# Side-chain changes in a minibinder against dTTP/UTP pyrophosphatase

The target was the dTTP/UTP pyrophosphatase of Pseudomonadota.

Target sequence: MLLLASQSPRRQELLRQIGIDYQVISAAIDETPRLHEAPLAYVQRIAKDKAQAAQMQHDATQYPILTADTTVTFQDMILGKPKDYADFERMMTALSGNTHQVLSAIALRWQDQLIEKISISHVTFARLPEHFIESYWQTGEPCDKAGGYAVQGIMARYIQKIEGSYSGIMGLPLFELSEALDNIGYNIG

Starting binder sequence: MSKEEREKRKKKLEKGLELIQEAMKSQGFQFNPDGYNEDISLEELEEIMEKAAKVFLEQREKLKGLPSEEFEKLNKKVEDFLNS

A model of the two together, with the target as the first chain:
């Protein structure tokens, strides 16, 4: 069993997909990017900071603590969760017809060990019609997601190409997680 | 170029980068170019600034149909910097 320090339904779904039992725990931190912090460094730091915050409330000697963070980046811009429709519209306009990166970092804390992994994927959008941007926002799917979309959701009809890790794009890179679990001797089955 | 002149130019470029970052943040984008750090050389910072200006101008063109009052004010400051 793992302690998953994430409220993300997608991350929970991914753990269930590979048969890992988990309990959700809290790891709220300040996720503000630092001045001069490149997107890759940002996502790695956030996953690590979540692991530290979770460890203040839970003992990693009984169960491993898993944290993750996922960031969408385009031309060194960090794209967070859209605040409102205007913010979402600007994000979609920027990403429309372009290839962007999805960066997912995990941190696995077990006893005195901290194992970190990173997944870098590229996602190419077709051109997004204005009517789709409007209707997609109204579904509610974008509002709690970095970059304003879910790869397995409604946006899929406009995703032209993926290069990298599908699970990493969803928010929990399962191959990298499997390697981290092997490192601590955790047997998935 | 003297050490003093190099440092003065470096500080000017750092200020220009901050202006670009503020302008992009007003549109909802946290722009954090890779490779910037406290010990960056003048030559490396010049490369980052060239990339930053290109990204700024491309995004400005894409988003010109979605302007904000805050962005328009910051955009003028960025233009003044780029033309200086």
């Amino acid at each position: 069993m793992l302690l998953l320090a994430s409220q993300s339904p997608r991350r929970q779904e991914l753990l269930r997909q590979i048969g890992i039992d988990y309990q959700v725990i809290s790891a709220a931190i300040d996720e503000t990017p630092r001045l001069h912090e490149a997107p890759l460094a940002y996502v790695q730091r956030i996953a690590k900071d979540k692991a530290q915050a979770a460890q203040m409330q839970h003992d990693a000697t009984q169960y491993p603590i898993l944290t993750a963070d996922t960031t969408v980046t385009f031309q060194d811009m960090i794209l967070g969760k859209p605040k409102d429709y205007a913010d979402f519209e600007r994000m979609m306009t920027a990403l429309s017809g372009n290839t962007h990166q999805v960066l997912s970092a995990i941190a696995l804390r077990w006893q005195d060990q901290l194992i970190e992994k990173i997944s870098i994927s590229h996602v190419t959008f077709a051109r997004l019609p204005e009517h789709f941007i409007e209707s997609y926002w109204q579904t509610g799917e974008p509002c709690d997601k970095a970059g304003g979309y879910a790869v397995q959701g409604i946006m899929a009809r406009y995703i032209q190409k993926i290069e990298g890790s599908y699970s990493g794009i969803m928010g929990l890179p399962l191959f990298e997680l499997s390697e981290a679990l092997d490192n601590i001797g955790y047997n998935i089955g | 170029m003297s050490k003093e002149e190099r440092e003065k130019r470096k500080k000017k470029l750092e200020k220009g980068l901050e202006l670009i970052q503020e302008a992009m943040k007003s549109q909802g984008f946290q722009f954090n170019p890779d490779g910037y750090n406290e010990d960056i050389s003048l030559e490396e910072l010049e490369e980052i600034m060239e990339k930053a200006a290109k990204v700024f101008l491309e995004q400005r063109e894409k988003l010109k149909g979605l302007p904000s009052e805050e962005f328009e004010k910051l955009n003028k400051k960025v233009e003044d910097f780029l033309n200086s």

All structures and effects described here were computed, and none was measured by experiment.

## 1. M24L/V55R

In simulations of the complex, the M24L/V55R variant bound far less favorably than the starting design, which remained the reference. Binder position 24, in helix 1, still lay against target M77, and position 55, in helix 2, against target Q75. However, binder E58 and Q59 lost their hydrogen bonds to Q75, and binder Q30 left target I78. The long arginine may have disturbed its polar neighbors, though its effect could not be separated from that of the leucine.

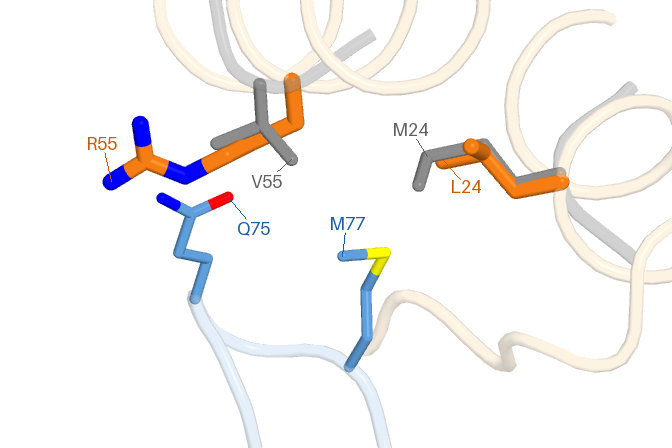
V55R and M24L beside target Q75 and M77, with old side chains in gray, new ones in orange and target residues in blue. Dashes in these pictures mark polar contacts in a single prediction; some don't hold up in repeat predictions, and the text doesn't count them.

## 2. D34K/P67F

The sequence containing D34K/P67F was predicted to bind more tightly and became the reference. Both changes fell in binder loops. D34 had rested on target A38, whereas K34 only grazed target D76, and neither residue at position 67 held a steady contact. Binder L66 traded packing against target R90 for a backbone hydrogen bond to it. Removing a negative charge near D76 may have helped, as may freeing the backbone from proline.

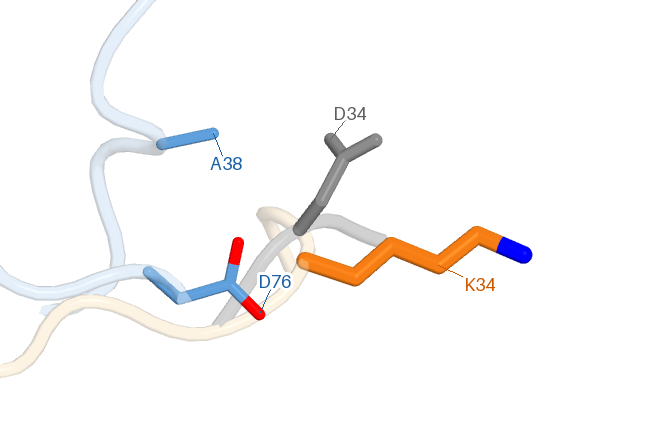
D34K with target A38 and D76.

## 3. F29S/Y36R

When F29S/Y36R was applied, contact with the target was predicted to weaken greatly, and no reliable binding arrangement emerged. In the reference, binder loop residue F29 sat among target M77, L79, R90, M91 and A94, while binder Y36 touched and hydrogen-bonded to target H36. A small, polar serine would probably leave the largely nonpolar F29 pocket unfilled, although losing the tyrosine could also have mattered.

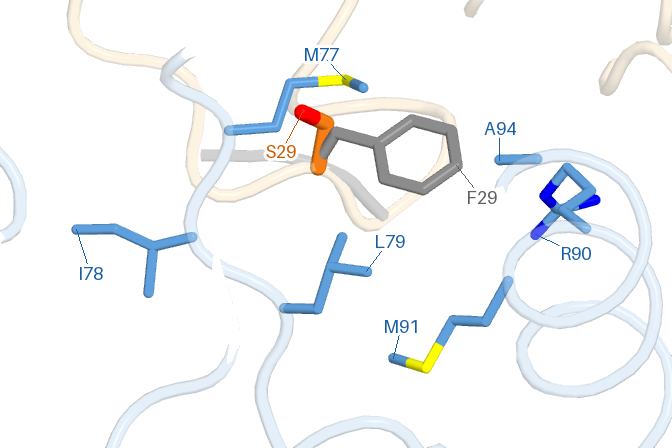
F29S laid onto the reference pose, among target M77, I78, L79, R90, M91 and A94.

## 4. N32Q

Against the target, the N32Q variant was predicted to perform about on par with the reference, and it was not kept. The longer amide moved this loop residue's hydrogen bond from the backbone of target E37 to that of target R34. It also reached target I78, which binder Q30 ceased to touch. Main-chain pairing with target D76 survived, and the exchanges apparently balanced.

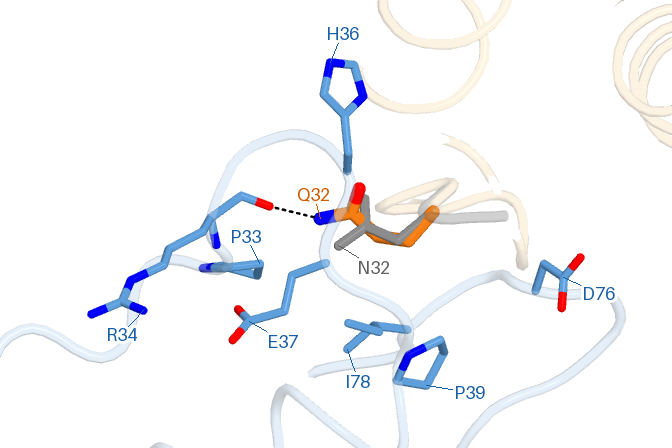
N32Q near target R34, E37, D76 and I78.

## 5. F67V

The computed outcome of F67V was a complex of essentially unchanged stability, so F67 stayed. Neither side chain made lasting contact with the target, suggesting that the ring at this loop position contributed little in this background.

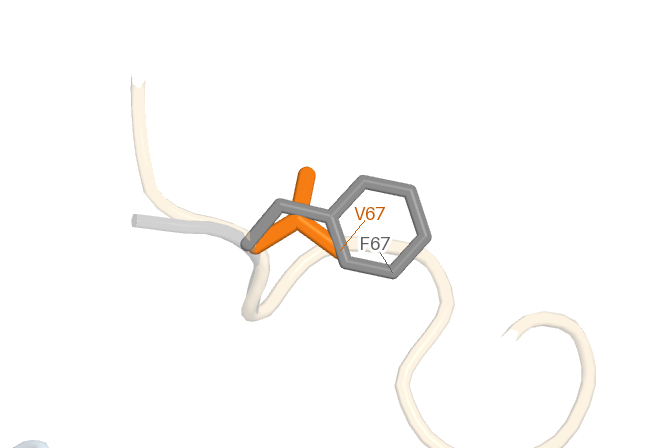
F67V, with no target residue close enough to be drawn.

## 6. Q30F/P33H

In the modelled complex, the Q30F/P33H variant bound far less favorably than the reference. Binder loop position 30 kept its contact with target P33 and its main-chain hydrogen bond to target I78, but no longer packed against I78. At binder position 33, a proline that had only skimmed the target became a histidine resting on target H36. These modest differences did not explain so large a decline. One possibility is that the proline had held the binding loop in shape.

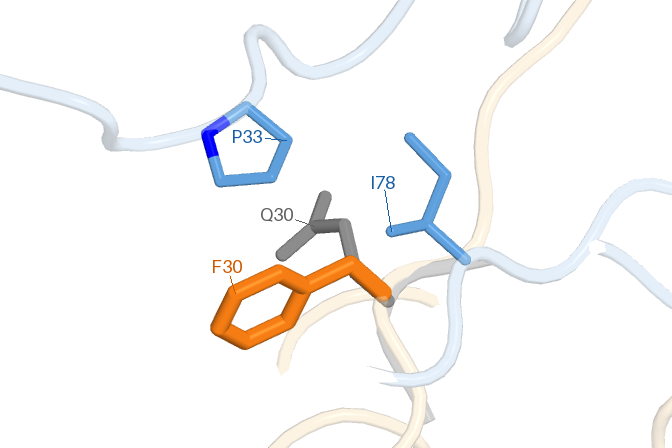
Q30F with target P33 and I78.

## 7. Q27W/Q30Y

The sequence containing Q27W/Q30Y was computed to bind more tightly, and both changes were carried forward. W27, in binder helix 1, kept the backbone hydrogen bond to target R90 but gave up the glutamine's packing there. Binder Y30 lay on target P33 and retained the main-chain bond to target I78, without packing against it.

Elsewhere, binder L66 and F67 settled against R90 and binder V55 against target M77, while binder E58 lost its hydrogen bond to target Q75. The benefit may have come from this wider nonpolar contact, but neither change could be credited alone.

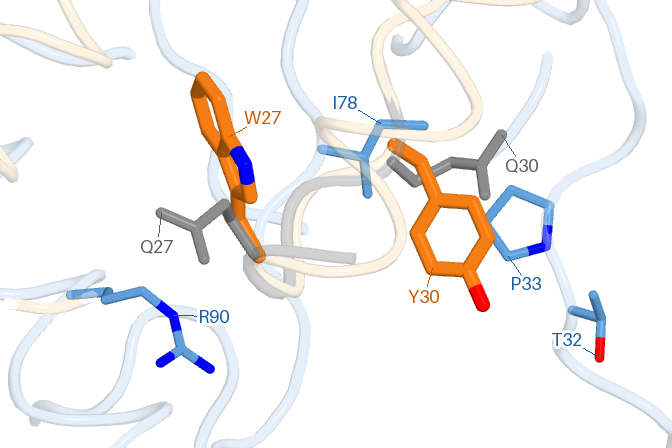
Q30Y and Q27W with target T32, P33, I78 and R90.

## 8. F29Y/L63F

With F29Y/L63F applied, contact was expected to weaken sharply, and the binder could not be placed with confidence. Tyrosine added a hydroxyl to the ring occupying the pocket around target L79 and M91. Phenylalanine enlarged a helix 2 residue that had fitted against target R90 and T93. A buried polar group, crowding, or both could have been responsible.

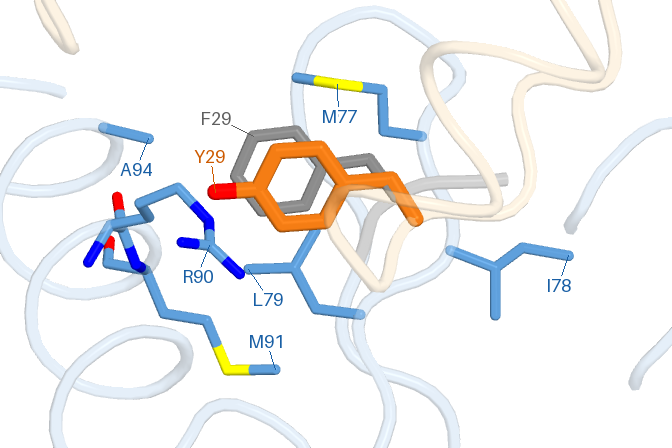
F29Y among target M77, I78, L79, R90, M91 and A94.

## 9. N32Q

Tried on the updated reference, N32Q again performed about on par in the predictions and was set aside. Binder N32 had hydrogen-bonded to the backbones of target R34 and E37. Glutamine kept the bond to R34 and exchanged contact with target H36 for target I78. Lengthening the amide seemed to redistribute contacts without net benefit.

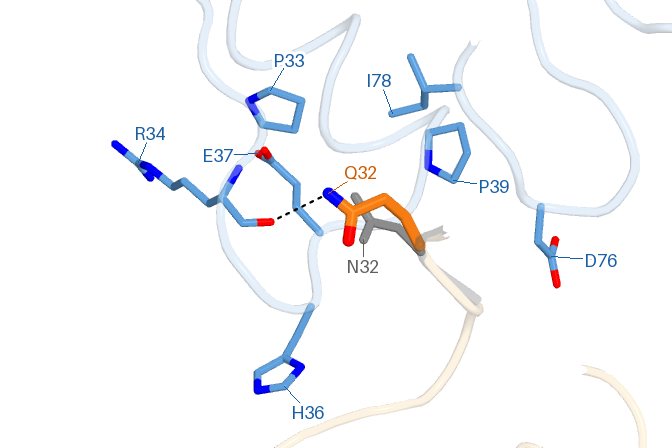
N32Q near target R34, H36, E37, D76 and I78.

## 10. N32R

The predicted outcome of N32R was a more stable complex, and this variant became the reference. Where asparagine had bonded to the backbones of target R34 and E37, arginine bonded to those of target P33 and R34 and lay along target R34, L35 and E37. Main-chain pairing with target D76 persisted.

Here the gain belonged to a single change. Arginine probably suited this target loop because its guanidinium can donate hydrogen bonds to exposed carbonyls while its long stem supplies packing surface. Nearby acidic residues may also have favored its charge.

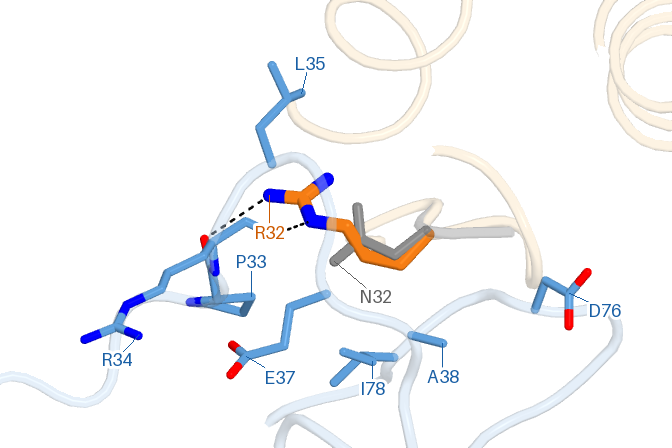
N32R with target P33, R34, L35, E37 and D76.

## 11. G28I

In simulations, the G28I variant bound far less favorably than the reference and found no dependable pose. Binder G28, in the loop just before F29, had only brushed target I78, D87 and M91. Glycine fits tight spaces and adopts backbone angles that are costly for a branched residue, and either property may have been needed to seat F29.

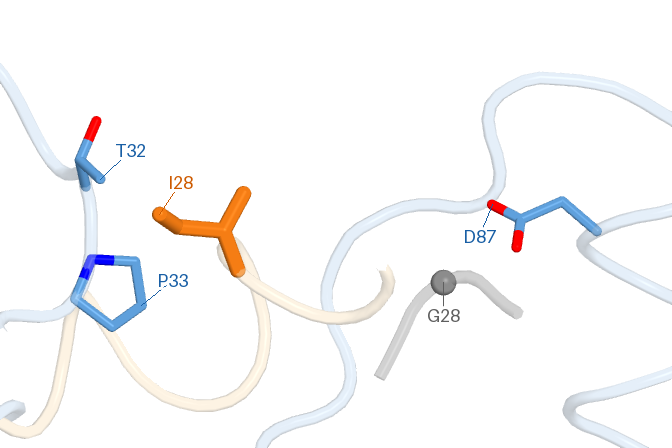
G28I laid onto the reference pose, near target T32, P33 and D87.

## 12. R32K/L63M

The sequence containing R32K/L63M was predicted to bind much more loosely. Lysine kept the charge but bonded to the backbones of target R34 and L35 instead of P33 and R34. Binder M63 retained the leucine's contacts and added target A94, while binder Q59 lost its packing on target M77 and binder L66 lost target T93. Either change may have shifted the fit, though the contacts did not clearly account for the size of the loss.

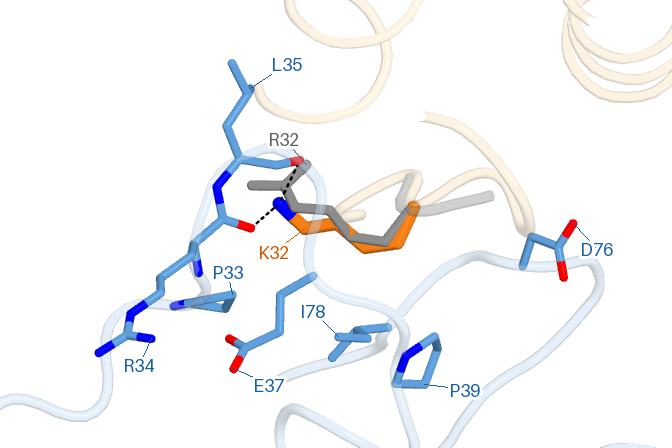
R32K with target P33, R34, L35, E37, P39 and I78.

## 13. M24F/Y30M

When M24F/Y30M was applied, contact was predicted to weaken. Binder F24 still met target M77, and binder M30 touched target I78 as well as target P33. Binder K51 gained a salt bridge to target D76 and binder R32 reached target P39, but binder Q59 came away from M77. The new contacts did not compensate, perhaps because a rigid ring crowded the M77 region or because methionine covered the target proline less well than tyrosine.

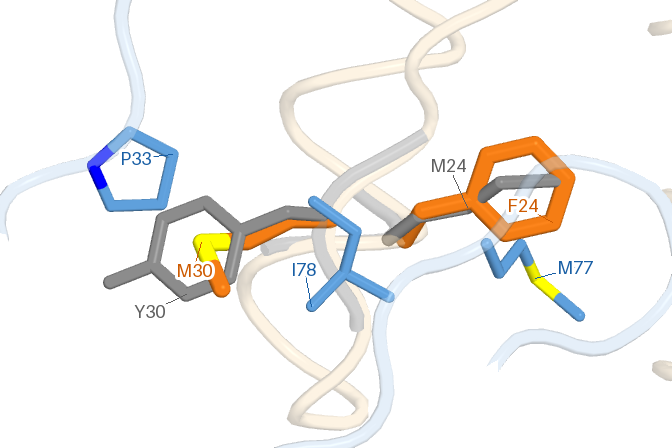
Y30M and M24F with target P33, M77 and I78.

## 14. F29E/K62R

Against the target, the F29E/K62R variant was computed to perform far worse than the reference, with no trustworthy pose. Binder K62, in helix 2, had hydrogen-bonded to the backbones of target T93, A94 and S96 at the end of a helix, a geometry that arginine might not reproduce. Placing a charged glutamate in the nonpolar F29 pocket was the likelier difficulty, although it was not tested alone.

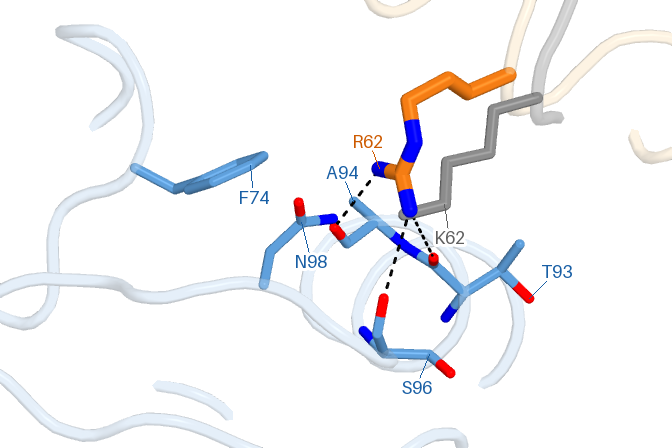
K62R near target F74, T93, A94, S96 and N98.

## 15. Q21E/Y36K

The modelled outcome of Q21E/Y36K was a strongly destabilized complex. Position 21, in binder helix 1, remained at the fringe of target L35, and lysine replaced tyrosine against target H36. The contacts offered no clear explanation. Loss of an aromatic partner for the histidine, or the new charges, may have contributed.

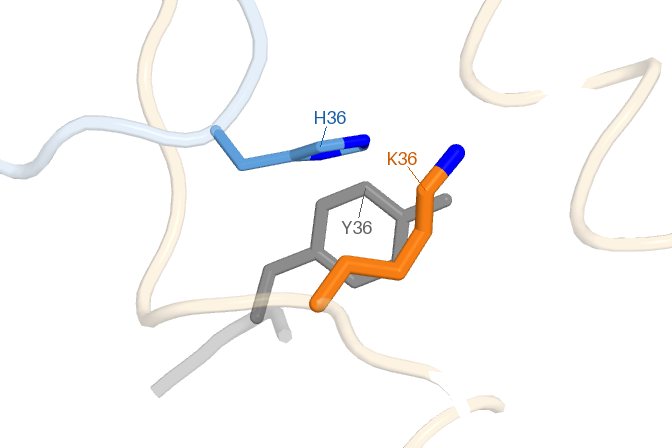
Y36K beside target H36.

## 16. F29L/K34M

In the simulated complex, the F29L/K34M variant bound far less favorably than the reference. Leucine reached target M77 and L79 but not R90, M91 or A94, while binder position 34 remained peripheral. Binder Y30 and R32 also lost contacts around target P33 and R34, and a salt bridge from binder K51 to target D76 did not rescue the variant. Nonpolar character alone seemed insufficient at position 29, where the side chain apparently had to span the pocket from strand to helix.

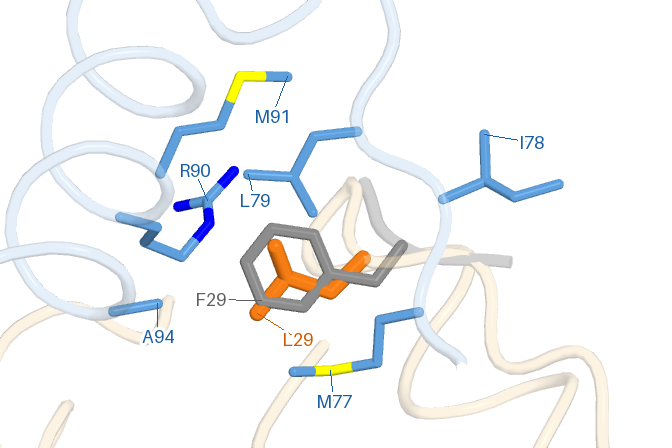
F29L among target M77, I78, L79, R90, M91 and A94.

## 17. F31Y/L66D

The sequence containing F31Y/L66D was predicted to bind far more loosely. At binder loop position 31, tyrosine kept contact with target D76 but lost target M77. Binder L66, also in a loop, had lain against target E89, R90 and T93, whereas aspartate made no steady contact, plausibly because it was polar and repelled by E89. Binder F29 lost target A94, and binder K62 lost its bonds to T93 and A94. New salt bridges from binder K51 and K64 to target D76 and E130, respectively, did not offset these losses.

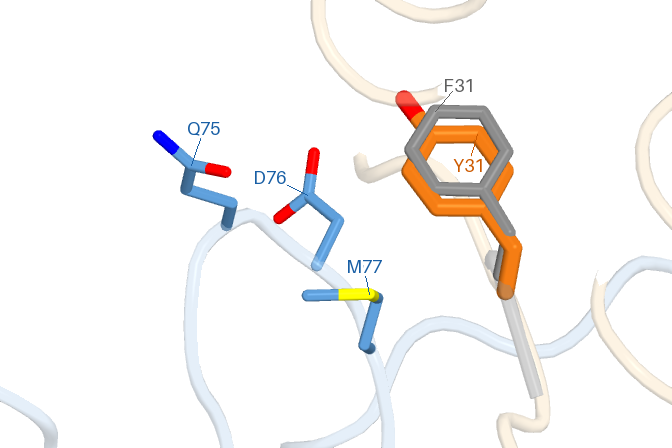
F31Y with target Q75, D76 and M77.

## 18. E38P/L66D

With E38P/L66D applied, contact was expected to weaken severely, and no convincing complex formed in the model. Binder E38 had barely reached target H36, but proline could have distorted its loop. This second poor result with L66D was consistent with a need for a nonpolar residue there, though neither variant isolated that change.

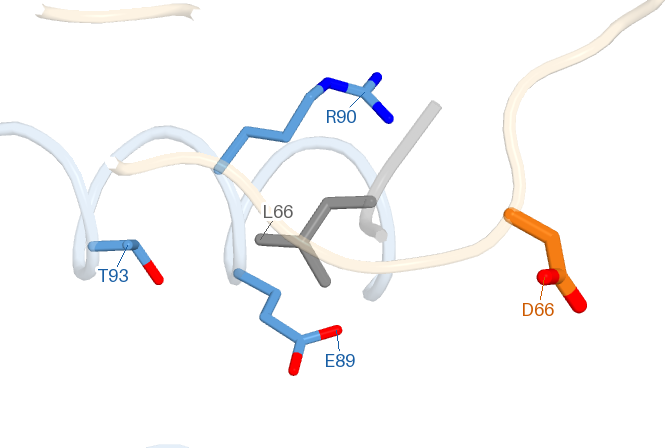
L66D laid onto the reference pose, beside target E89, R90 and T93.

## The final design and what the target favors

The best design was variant 10, which carried Q27W/Q30Y/N32R/D34K/P67F and was predicted to bind far better than the start, with a confidently modelled interface.

Final binder sequence: MSKEEREKRKKKLEKGLELIQEAMKSWGFYFRPKGYNEDISLEELEEIMEKAAKVFLEQREKLKGLFSEEFEKLNKKVEDFLNS

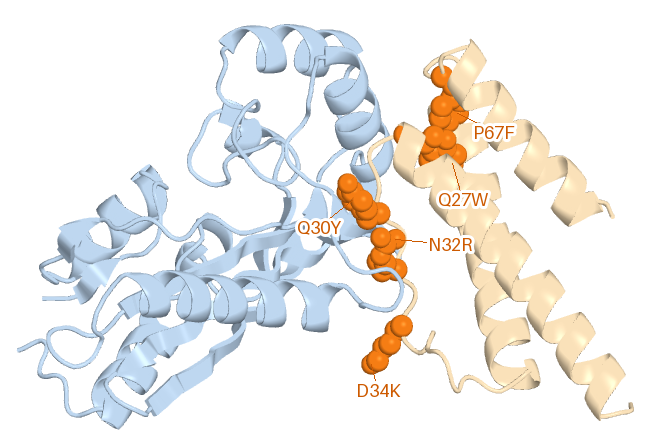
The whole final complex, with the target in pale blue, the binder in pale orange and the side chains that differ from the start as orange spheres.

The predictions favored a binder loop that paired its backbone with target D76 and I78 and placed F29 in the pocket formed by target M77, L79, R90, M91 and A94. Around that anchor, they favored binder G28, Y30 against target P33, F31 against target M77, and Y36 against target H36. The best-isolated preference was for arginine at binder position 32, reaching the backbone of target P33 and R34.

Along the target helix bearing R90, the favored binder offered nonpolar L63, L66, F67 and F71, a backbone hydrogen bond from W27, and K62 to bond with the backbone at the helix end. Binder M24, V55 and Q59 covered target M77, with the Q59 amide also bonding to target Q75.

The predictions disfavored variants with a smaller or more polar residue at binder position 29, a bulky branched one at 28, an acid at 66, or a basic residue at 36 or 55. They also disfavored those that replaced binder P33, M24 or L63. Apart from G28I, these cautions came from paired changes. Added salt bridges did not make up for disturbed packing around the central loop.